# Mutating a minibinder against UPF0237 protein Mtc_0294

The target is UPF0237 protein Mtc_0294, from Euryarchaeota.

Target sequence: MAKERAVITVTGVDHPGIIAAITKALADQDVNIEDLSQTIVQGLFTMILIADITDHDLSKLQQTMARVGKKQGVQITVQHEDIFKYMHRV

Starting binder sequence: GERIRRAGDNVELRVRQDGDYADVYLFAYDERGNRVGDDPDEPVFRKDLRRRDGDRIAIVLFALRQNLPEFFPISDDELRELIRWAKERVRRLQ

Here is the predicted structure of the unmutated complex.
């Protein structure tokens, strides 16, 4: 089965529990995290996760992450890795 | 060593090797040439040079630009060139 990945981007005001809420939601759907990068961009907490979504429903994951983001007061965006491949083709 | 690439007048990418890792830093500049925001103490991405894991640098830079565009006011072409440069710089360190 070909491997599929999603990029999950989190931005907002940092507080305890953000990472825990995101990782629990991913674990509940059996989604594995392959990589995580975090930094502060002009005072804004920013985290980028790369997740293995092979055999998972992207739309369902997007809806789950939007709900988690609303509850945690952060913005969460989920994009299929193909978005980058499309942007490379001009 | 440290290598530097600007995208237009507004964005600068720096890649610094730290042993088996390459630290990637991203800076923004205003129209006066002053750096926007605080000096970064941490890289936006830390690449393990022992792994050939595809487009991880490109994915991170693309996601940052797409989700924080007001801090990185560069064109799509400028972003692509910055990404191409970063991937080549890392490749040369491997």
């Amino acid at each position: 089965m070909a491997k599929e990945r999603a990029v999950i981007t989190v931005t907002g005001v940092d507080h305890p529990g953000i990472i825990a809420a995101i990782t629990k939601a991913l674990a509940d759907q059996d989604v594995n995290i392959e990589d995580l990068s975090q930094t502060i961009v002009q005072g804004l907490f920013t985290m980028i996760l790369i997740a293995d979504i092979t055999d998972h429903d992207l739309s369902k994951l997007q809806q789950t992450m939007a709900r988690v983001g609303k509850k945690q007061g952060v913005q969460i965006t989920v994009q299929h890795e193909d978005i980058f491949k499309y942007m490379h083709r001009v | 060593g440290e290598r530097i690439r600007r995208a237009g007048d507004n964005v600068e990418l720096r890649v610094r090797q730290d042993g088996d890792y390459a630290d990637v830093y991203l800076f923004a500049y205003d129209e006066r040439g002053n750096r926007v925001g605080d000096d970064p103490d941490e890289p936006v991405f830390r690449k393990d040079l022992r792994r050939r894991d595809g487009d991880r640098i490109a994915i991170v830079l693309f996601a940052l630009r797409q989700n924080l565009p007001e801090f990185f006011p560069i064109s799509d072409d400028e972003l692509r060139e910055l990404i191409r440069w970063a991937k080549e710089r890392v490749r040369r360190l491997q």

None of these binders has been made or assayed, so every structure and binding effect is a prediction.

## I59F

Binder I59, on the first helix, rests against target V7. With phenylalanine there, the modelled interaction is essentially unchanged. The ring keeps V7 and also reaches target R5, I50, E81 and F84, but touching more of the surface evidently does not guarantee a better fit. The starting design remains the parent sequence.

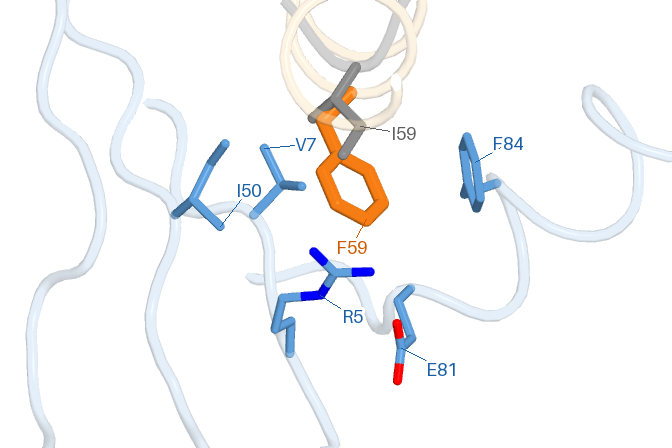
I59F, with the old side chain in gray, the new one in orange, and target R5, V7, I50, E81 and F84 in blue. The close-ups each come from a single predicted structure, whose polar contacts are dashed; a bond that most other predictions lack is treated as absent in the text.

## G54A and N67T

Both mutations fall in the binder's first helix. G54 has no stable partner on the target, while N67 lies against target T9 and hydrogen-bonds to T9 and T77. The double mutant is superior by the score and becomes the parent sequence.

A54 likewise makes no lasting contact, and T67 trades the hydrogen bonds for packing against target T11. Nearby, binder F62 reaches target H88, and binder Q66 hydrogen-bonds to target Q79. Alanine may steady the helix, or threonine may seat it better, but their contributions cannot be separated.

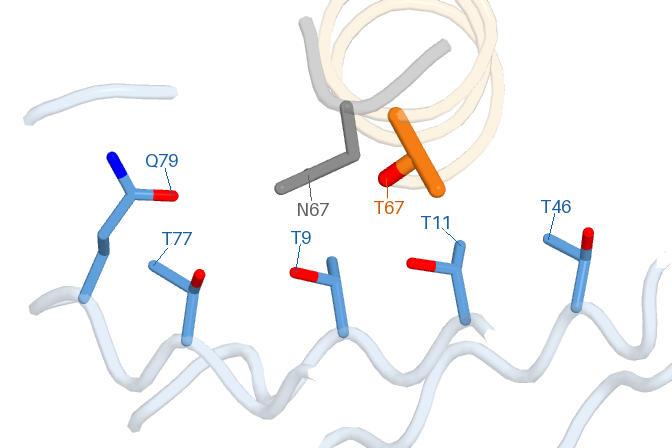
N67T with target T9, T11, T46, T77 and Q79.

## F62W

On the binder's first helix, F62 meets the target's helical patch of F84, M87 and H88. Tryptophan is predicted to be neutral. It touches the same residues, so the larger ring seems to find nothing more to use, and the mutation is not kept.

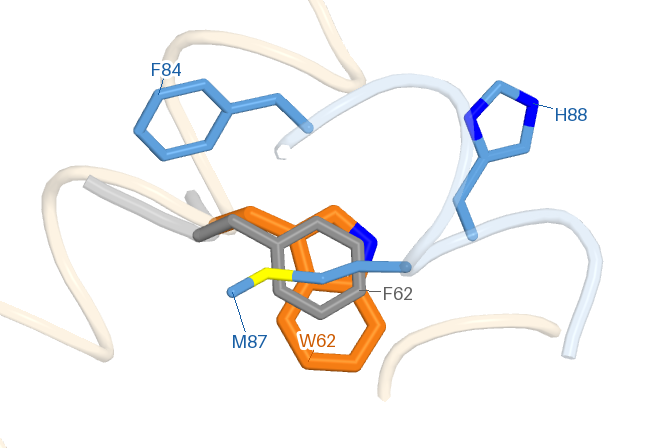
F62W beside target F84, M87 and H88.

## A63M

The neighboring binder residue, A63, sits against target I48. The methionine mutant is about level with the parent sequence by the score. Its flexible chain adds target V7, T9 and F84, while binder Q66 loses its hydrogen bond to target Q79. The gain and loss may cancel, and alanine stays.

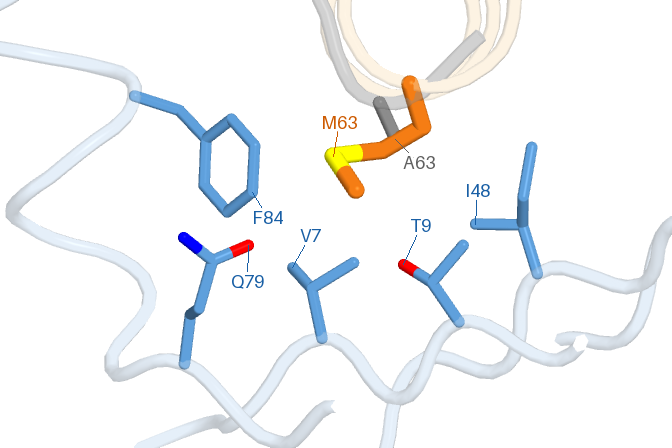
A63M among target V7, T9, I48, Q79 and F84.

## R80V

In the parent sequence, R80 on the second helix only grazes target M87 and V90. Changing it to valine leaves the modelled interface about as good as before. V80 leans on target H88 instead, probably exchanging one marginal contact for another. R80 is retained.

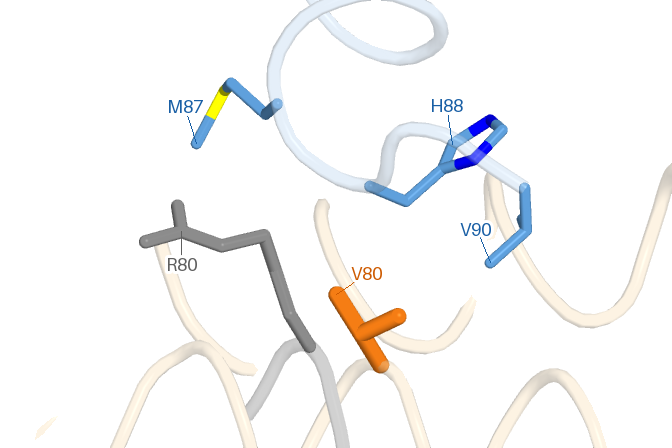
R80V near target M87, H88 and V90.

## L68N

Binder L68, in the loop after the first helix, contacts T46 on a target strand. The modelled interface improves with asparagine. N68 hydrogen-bonds to T46, and binder I59 picks up target F84, although binder F62 and Q66 lose their links to target H88 and Q79, respectively. An amide can satisfy a threonine hydroxyl as leucine cannot, which is the likely advantage. L68N joins the parent sequence.

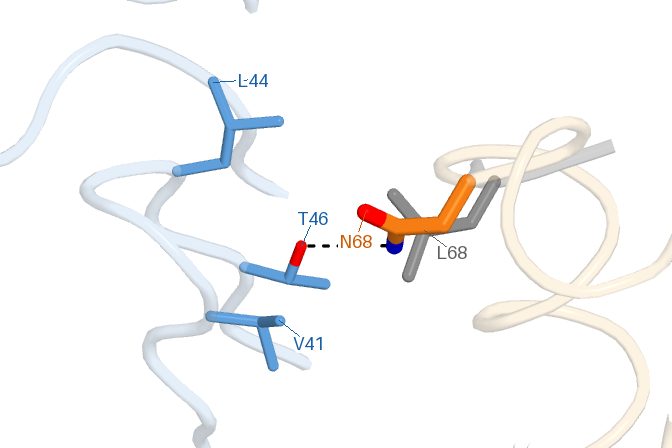
L68N with target V41, L44 and T46.

## V44Q

V44, on the binder's fourth strand, touches target V41 and makes a backbone hydrogen bond to target T39. Glutamine makes the modelled interaction weaker and is dropped. The backbone bond survives but the V41 contact goes, suggesting that a flexible polar chain is a poorer partner for that hydrophobic residue.

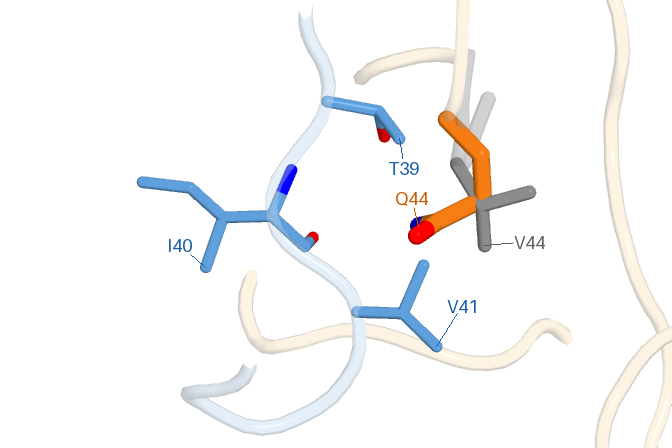
V44Q alongside target T39, I40 and V41.

## R56S

Near the start of the first helix, binder R56 forms a salt bridge with target D35 and lies along D35 and I50. Serine is predicted to be strongly deleterious. It only brushes D35 and no longer reaches I50, so the cost probably reflects losing charge pairing and packing together. The parent sequence keeps its arginine.

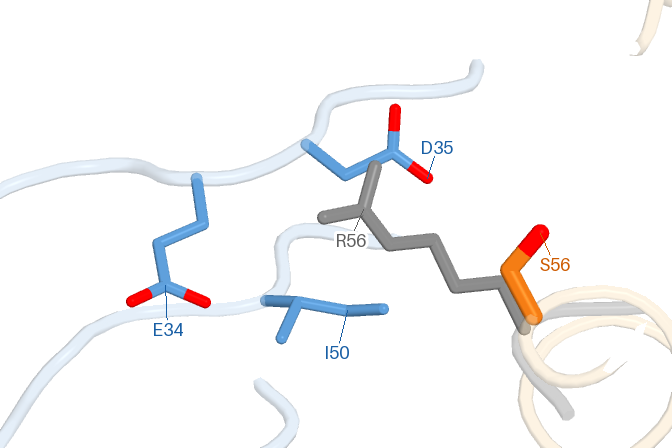
R56S with target E34, D35 and I50.

## R56D

This mutant reverses the charge of the same binder arginine, the partner of target D35 and I50. It is inferior by the score, though by less than the serine mutant, and is set aside. D56 keeps contact with I50 and forms a salt bridge with target R5. That alternative pairing may partly make up for the loss of D35.

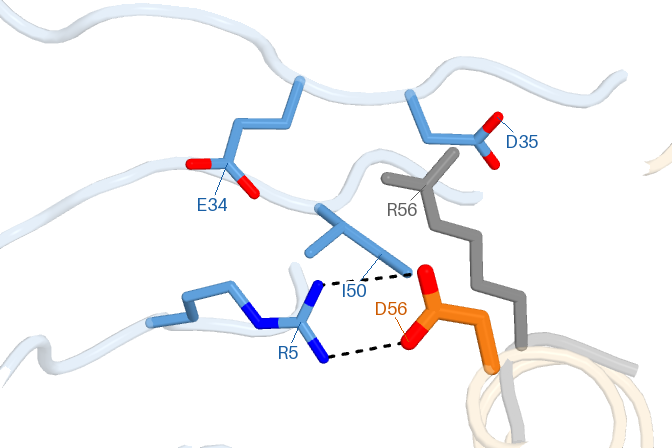
R56D with target R5, E34, D35 and I50.

## F72L

F72 lies in a binder loop and has no persistent contact with the target. With leucine in its place, the modelled interaction gets stronger, and the mutation is carried forward.

L72 also stays off the interface. However, binder D38 now contacts target V41 and hydrogen-bonds to the backbone of target Q42, and binder A63 reaches target F84. The effect looks indirect, perhaps a repacking within the binder, but the contacts do not show how it arises.

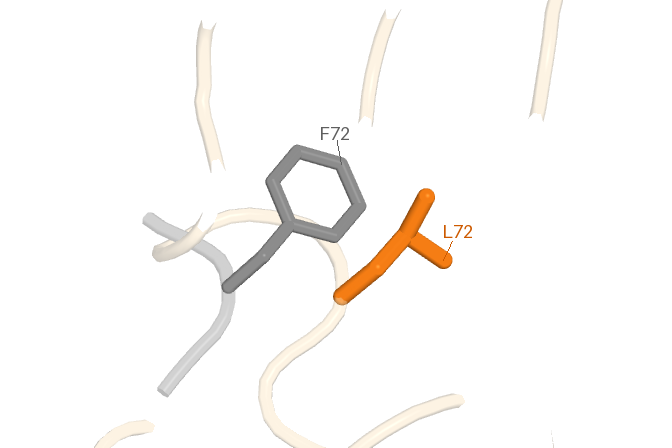
F72L, with no target residue near enough to draw.

## K47M and N68Y

Binder K47, on the fourth strand, forms a salt bridge with target D35 and a hydrogen bond with S37, while binder N68 touches and hydrogen-bonds to target T46. When both are mutated, the modelled interface deteriorates sharply, and neither change is kept.

M47 hardly reaches D35. Y68 sits against target T11 and T46, hydrogen-bonding to T11 and to the target backbone at V10 and M47. The binder shifts, and its V44 and F45 lose their hold on target T39. The missing charge, the bulky ring or both could be responsible.

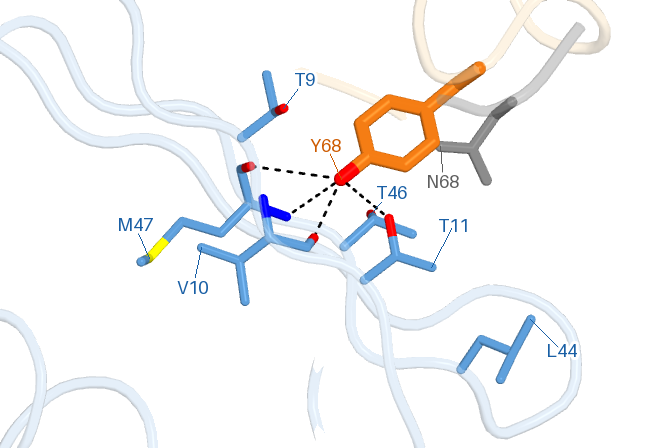
N68Y among target T9, V10, T11, L44, T46 and M47.

## F62A

Binder F62 now rests on target F84 and M87. Cutting it back to alanine is predicted to be beneficial, and this mutant becomes the parent sequence. A62 still touches both residues, and binder I83 gains target H88, while binder I59 loses target F84. The ring appears dispensable, and removing it may let the binder's second helix settle against the target.

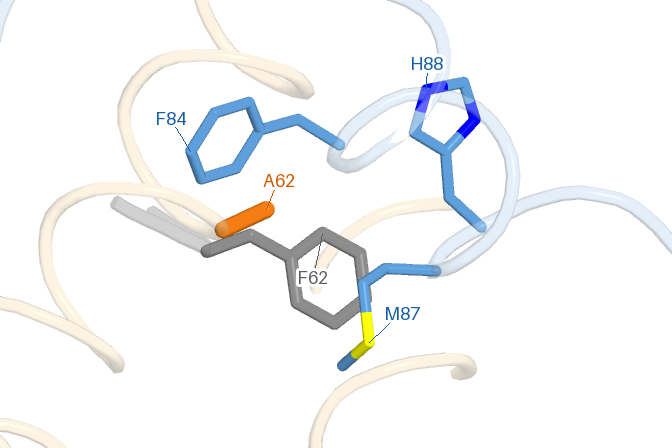
F62A beside target F84, M87 and H88.

## L64R

L64, on the binder's first helix, lies against target I48. The arginine mutant is far inferior by the score and is discarded. R64 still reaches I48, but binder D38 lets go of target Q42, and the backbone hydrogen bond from binder V44 moves from target T39 to S37. A charge on this hydrophobic patch is probably costly, and the adjacent binder strand seems to slip.

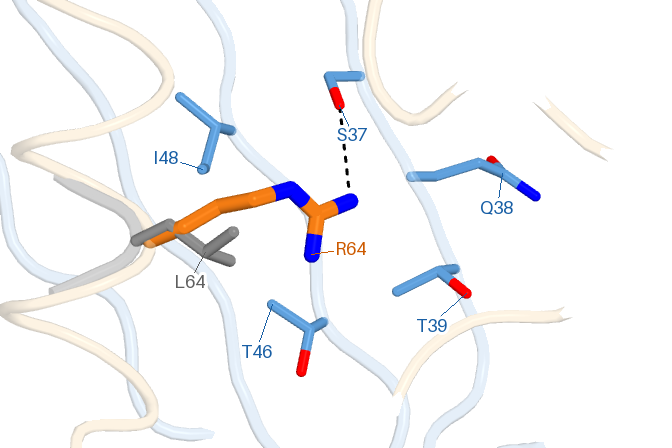
L64R with target S37, Q38, T39, T46 and I48.

## A63L

In the current parent sequence, A63 contacts target I48 and F84. Leucine is predicted to be severely deleterious, so alanine remains. The mutant cannot be placed reliably on the target, which leaves no contacts to interpret. Methionine is tolerated in an earlier parent sequence, so leucine's branched shape may matter more than its size, or the intervening mutations may have tightened the site.

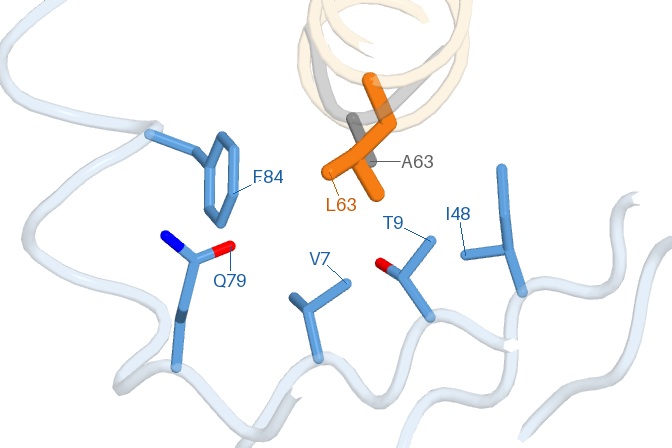
A63L with target V7, T9, I48, Q79 and F84.

## D38N

From a binder loop, D38 touches target V41 and Q42 and hydrogen-bonds to the Q42 backbone. Asparagine makes no appreciable difference to the modelled interaction. N38 hydrogen-bonds to the target backbone at I40 and Q42 but gives up the packing, which suggests that hydrogen bonding matters more here than charge. The parent sequence retains D38.

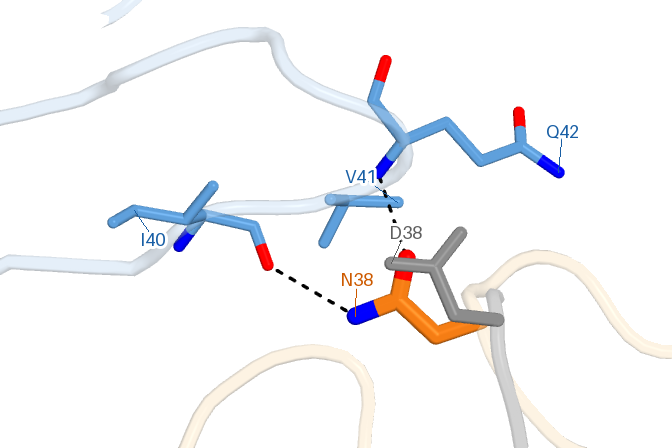
D38N next to target I40, V41 and Q42.

## K87E

K87, on the binder's second helix, has only a glancing contact with target H88. The modelled interaction gets much weaker with glutamate, which is not adopted. E87 touches H88 just as lightly, so the local contact does not explain the result. Elsewhere, binder A58 loses target H88 and binder R84 loses its hydrogen bond to the target V90 backbone. The charge reversal may alter how the helices sit.

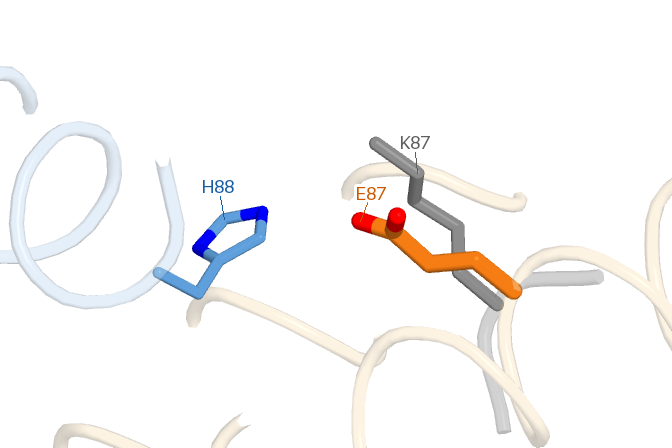
K87E near target H88.

## N68L

This mutation restores the starting leucine in place of binder N68, which contacts and hydrogen-bonds to target T46. The modelled interface deteriorates, and asparagine stays. L68 touches T46 without the hydrogen bond, and binder D38 loses target V41 and Q42. The same preference thus appears in two backgrounds, supporting the idea that T46 is better served by a polar partner.

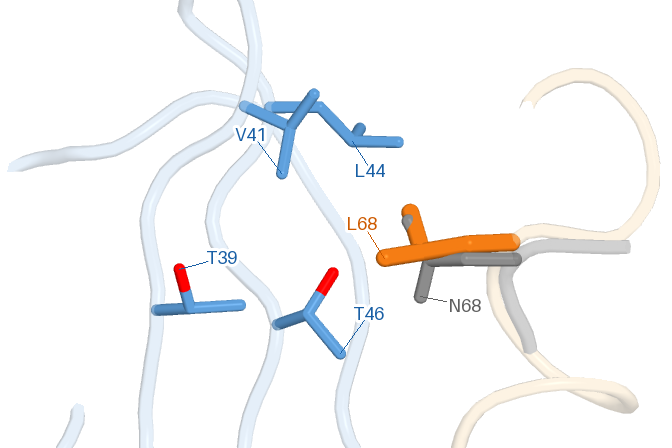
N68L with target T39, V41, L44 and T46.

## A62L

Binder A62 sits against target F84 and M87. By the score, leucine is markedly inferior, and it is not carried forward. L62 contacts target F84 and H88 but loses M87, while binder V44 and F45 move from target T39 to S37 and D35, respectively. Size alone is an unlikely cause, since phenylalanine and tryptophan perform alike in an earlier background. Leucine's branched shape may instead push the binder out of register.

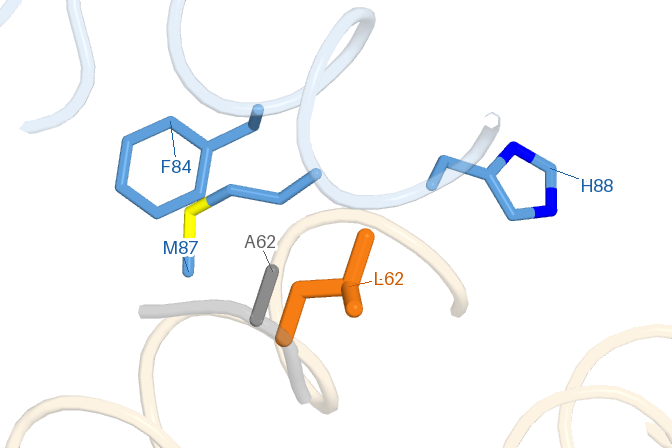
A62L beside target F84, M87 and H88.

## The design with G54A, F62A, N67T, L68N and F72L

The best design carries these five mutations. It is far superior to the starting binder by the score, and its interface is predicted with confidence.

Final binder sequence: GERIRRAGDNVELRVRQDGDYADVYLFAYDERGNRVGDDPDEPVFRKDLRRRDADRIAIVLAALRQTNPEFLPISDDELRELIRWAKERVRRLQ

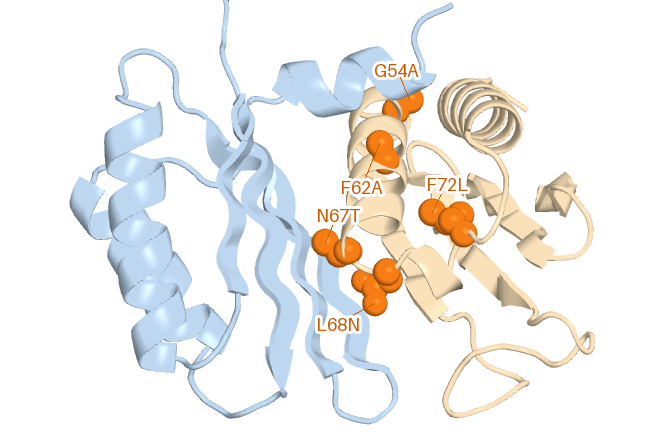
The final complex, with the target in pale blue, the binder in pale orange and the side chains that differ from the start as orange spheres.

## What this target wants from a binder

The predictions favor a helix that lays a hydrophobic face across the target's strands, with binder I59, V60, A63 and L64 covering target V7, I48 and I50. Alanine is enough at binder positions 62 and 63, next to target F84. Binder A58, L79 and I83 extend the nonpolar packing over target M87 and H88.

Around this center, they favor matched polar groups. Target D35 pairs with the long, positive side chains of binder R56 and K47, although only R56 is mutated in isolation. Target T46 prefers a small hydrogen-bonding partner such as binder N68, and binder T67 fits against target T9 and T11. Binder V44 and F45 hold the fourth strand at target T39, while either aspartate or asparagine at binder position 38 can engage the target backbone at Q42.

The predictions argue against leucine at binder positions 62 and 63, arginine at 64, glutamine at 44, glutamate at 87, the loss of R56, and K47M combined with N68Y. Extra bulk at 59, 62 or 63 brings no predicted gain, even where it touches more of the target.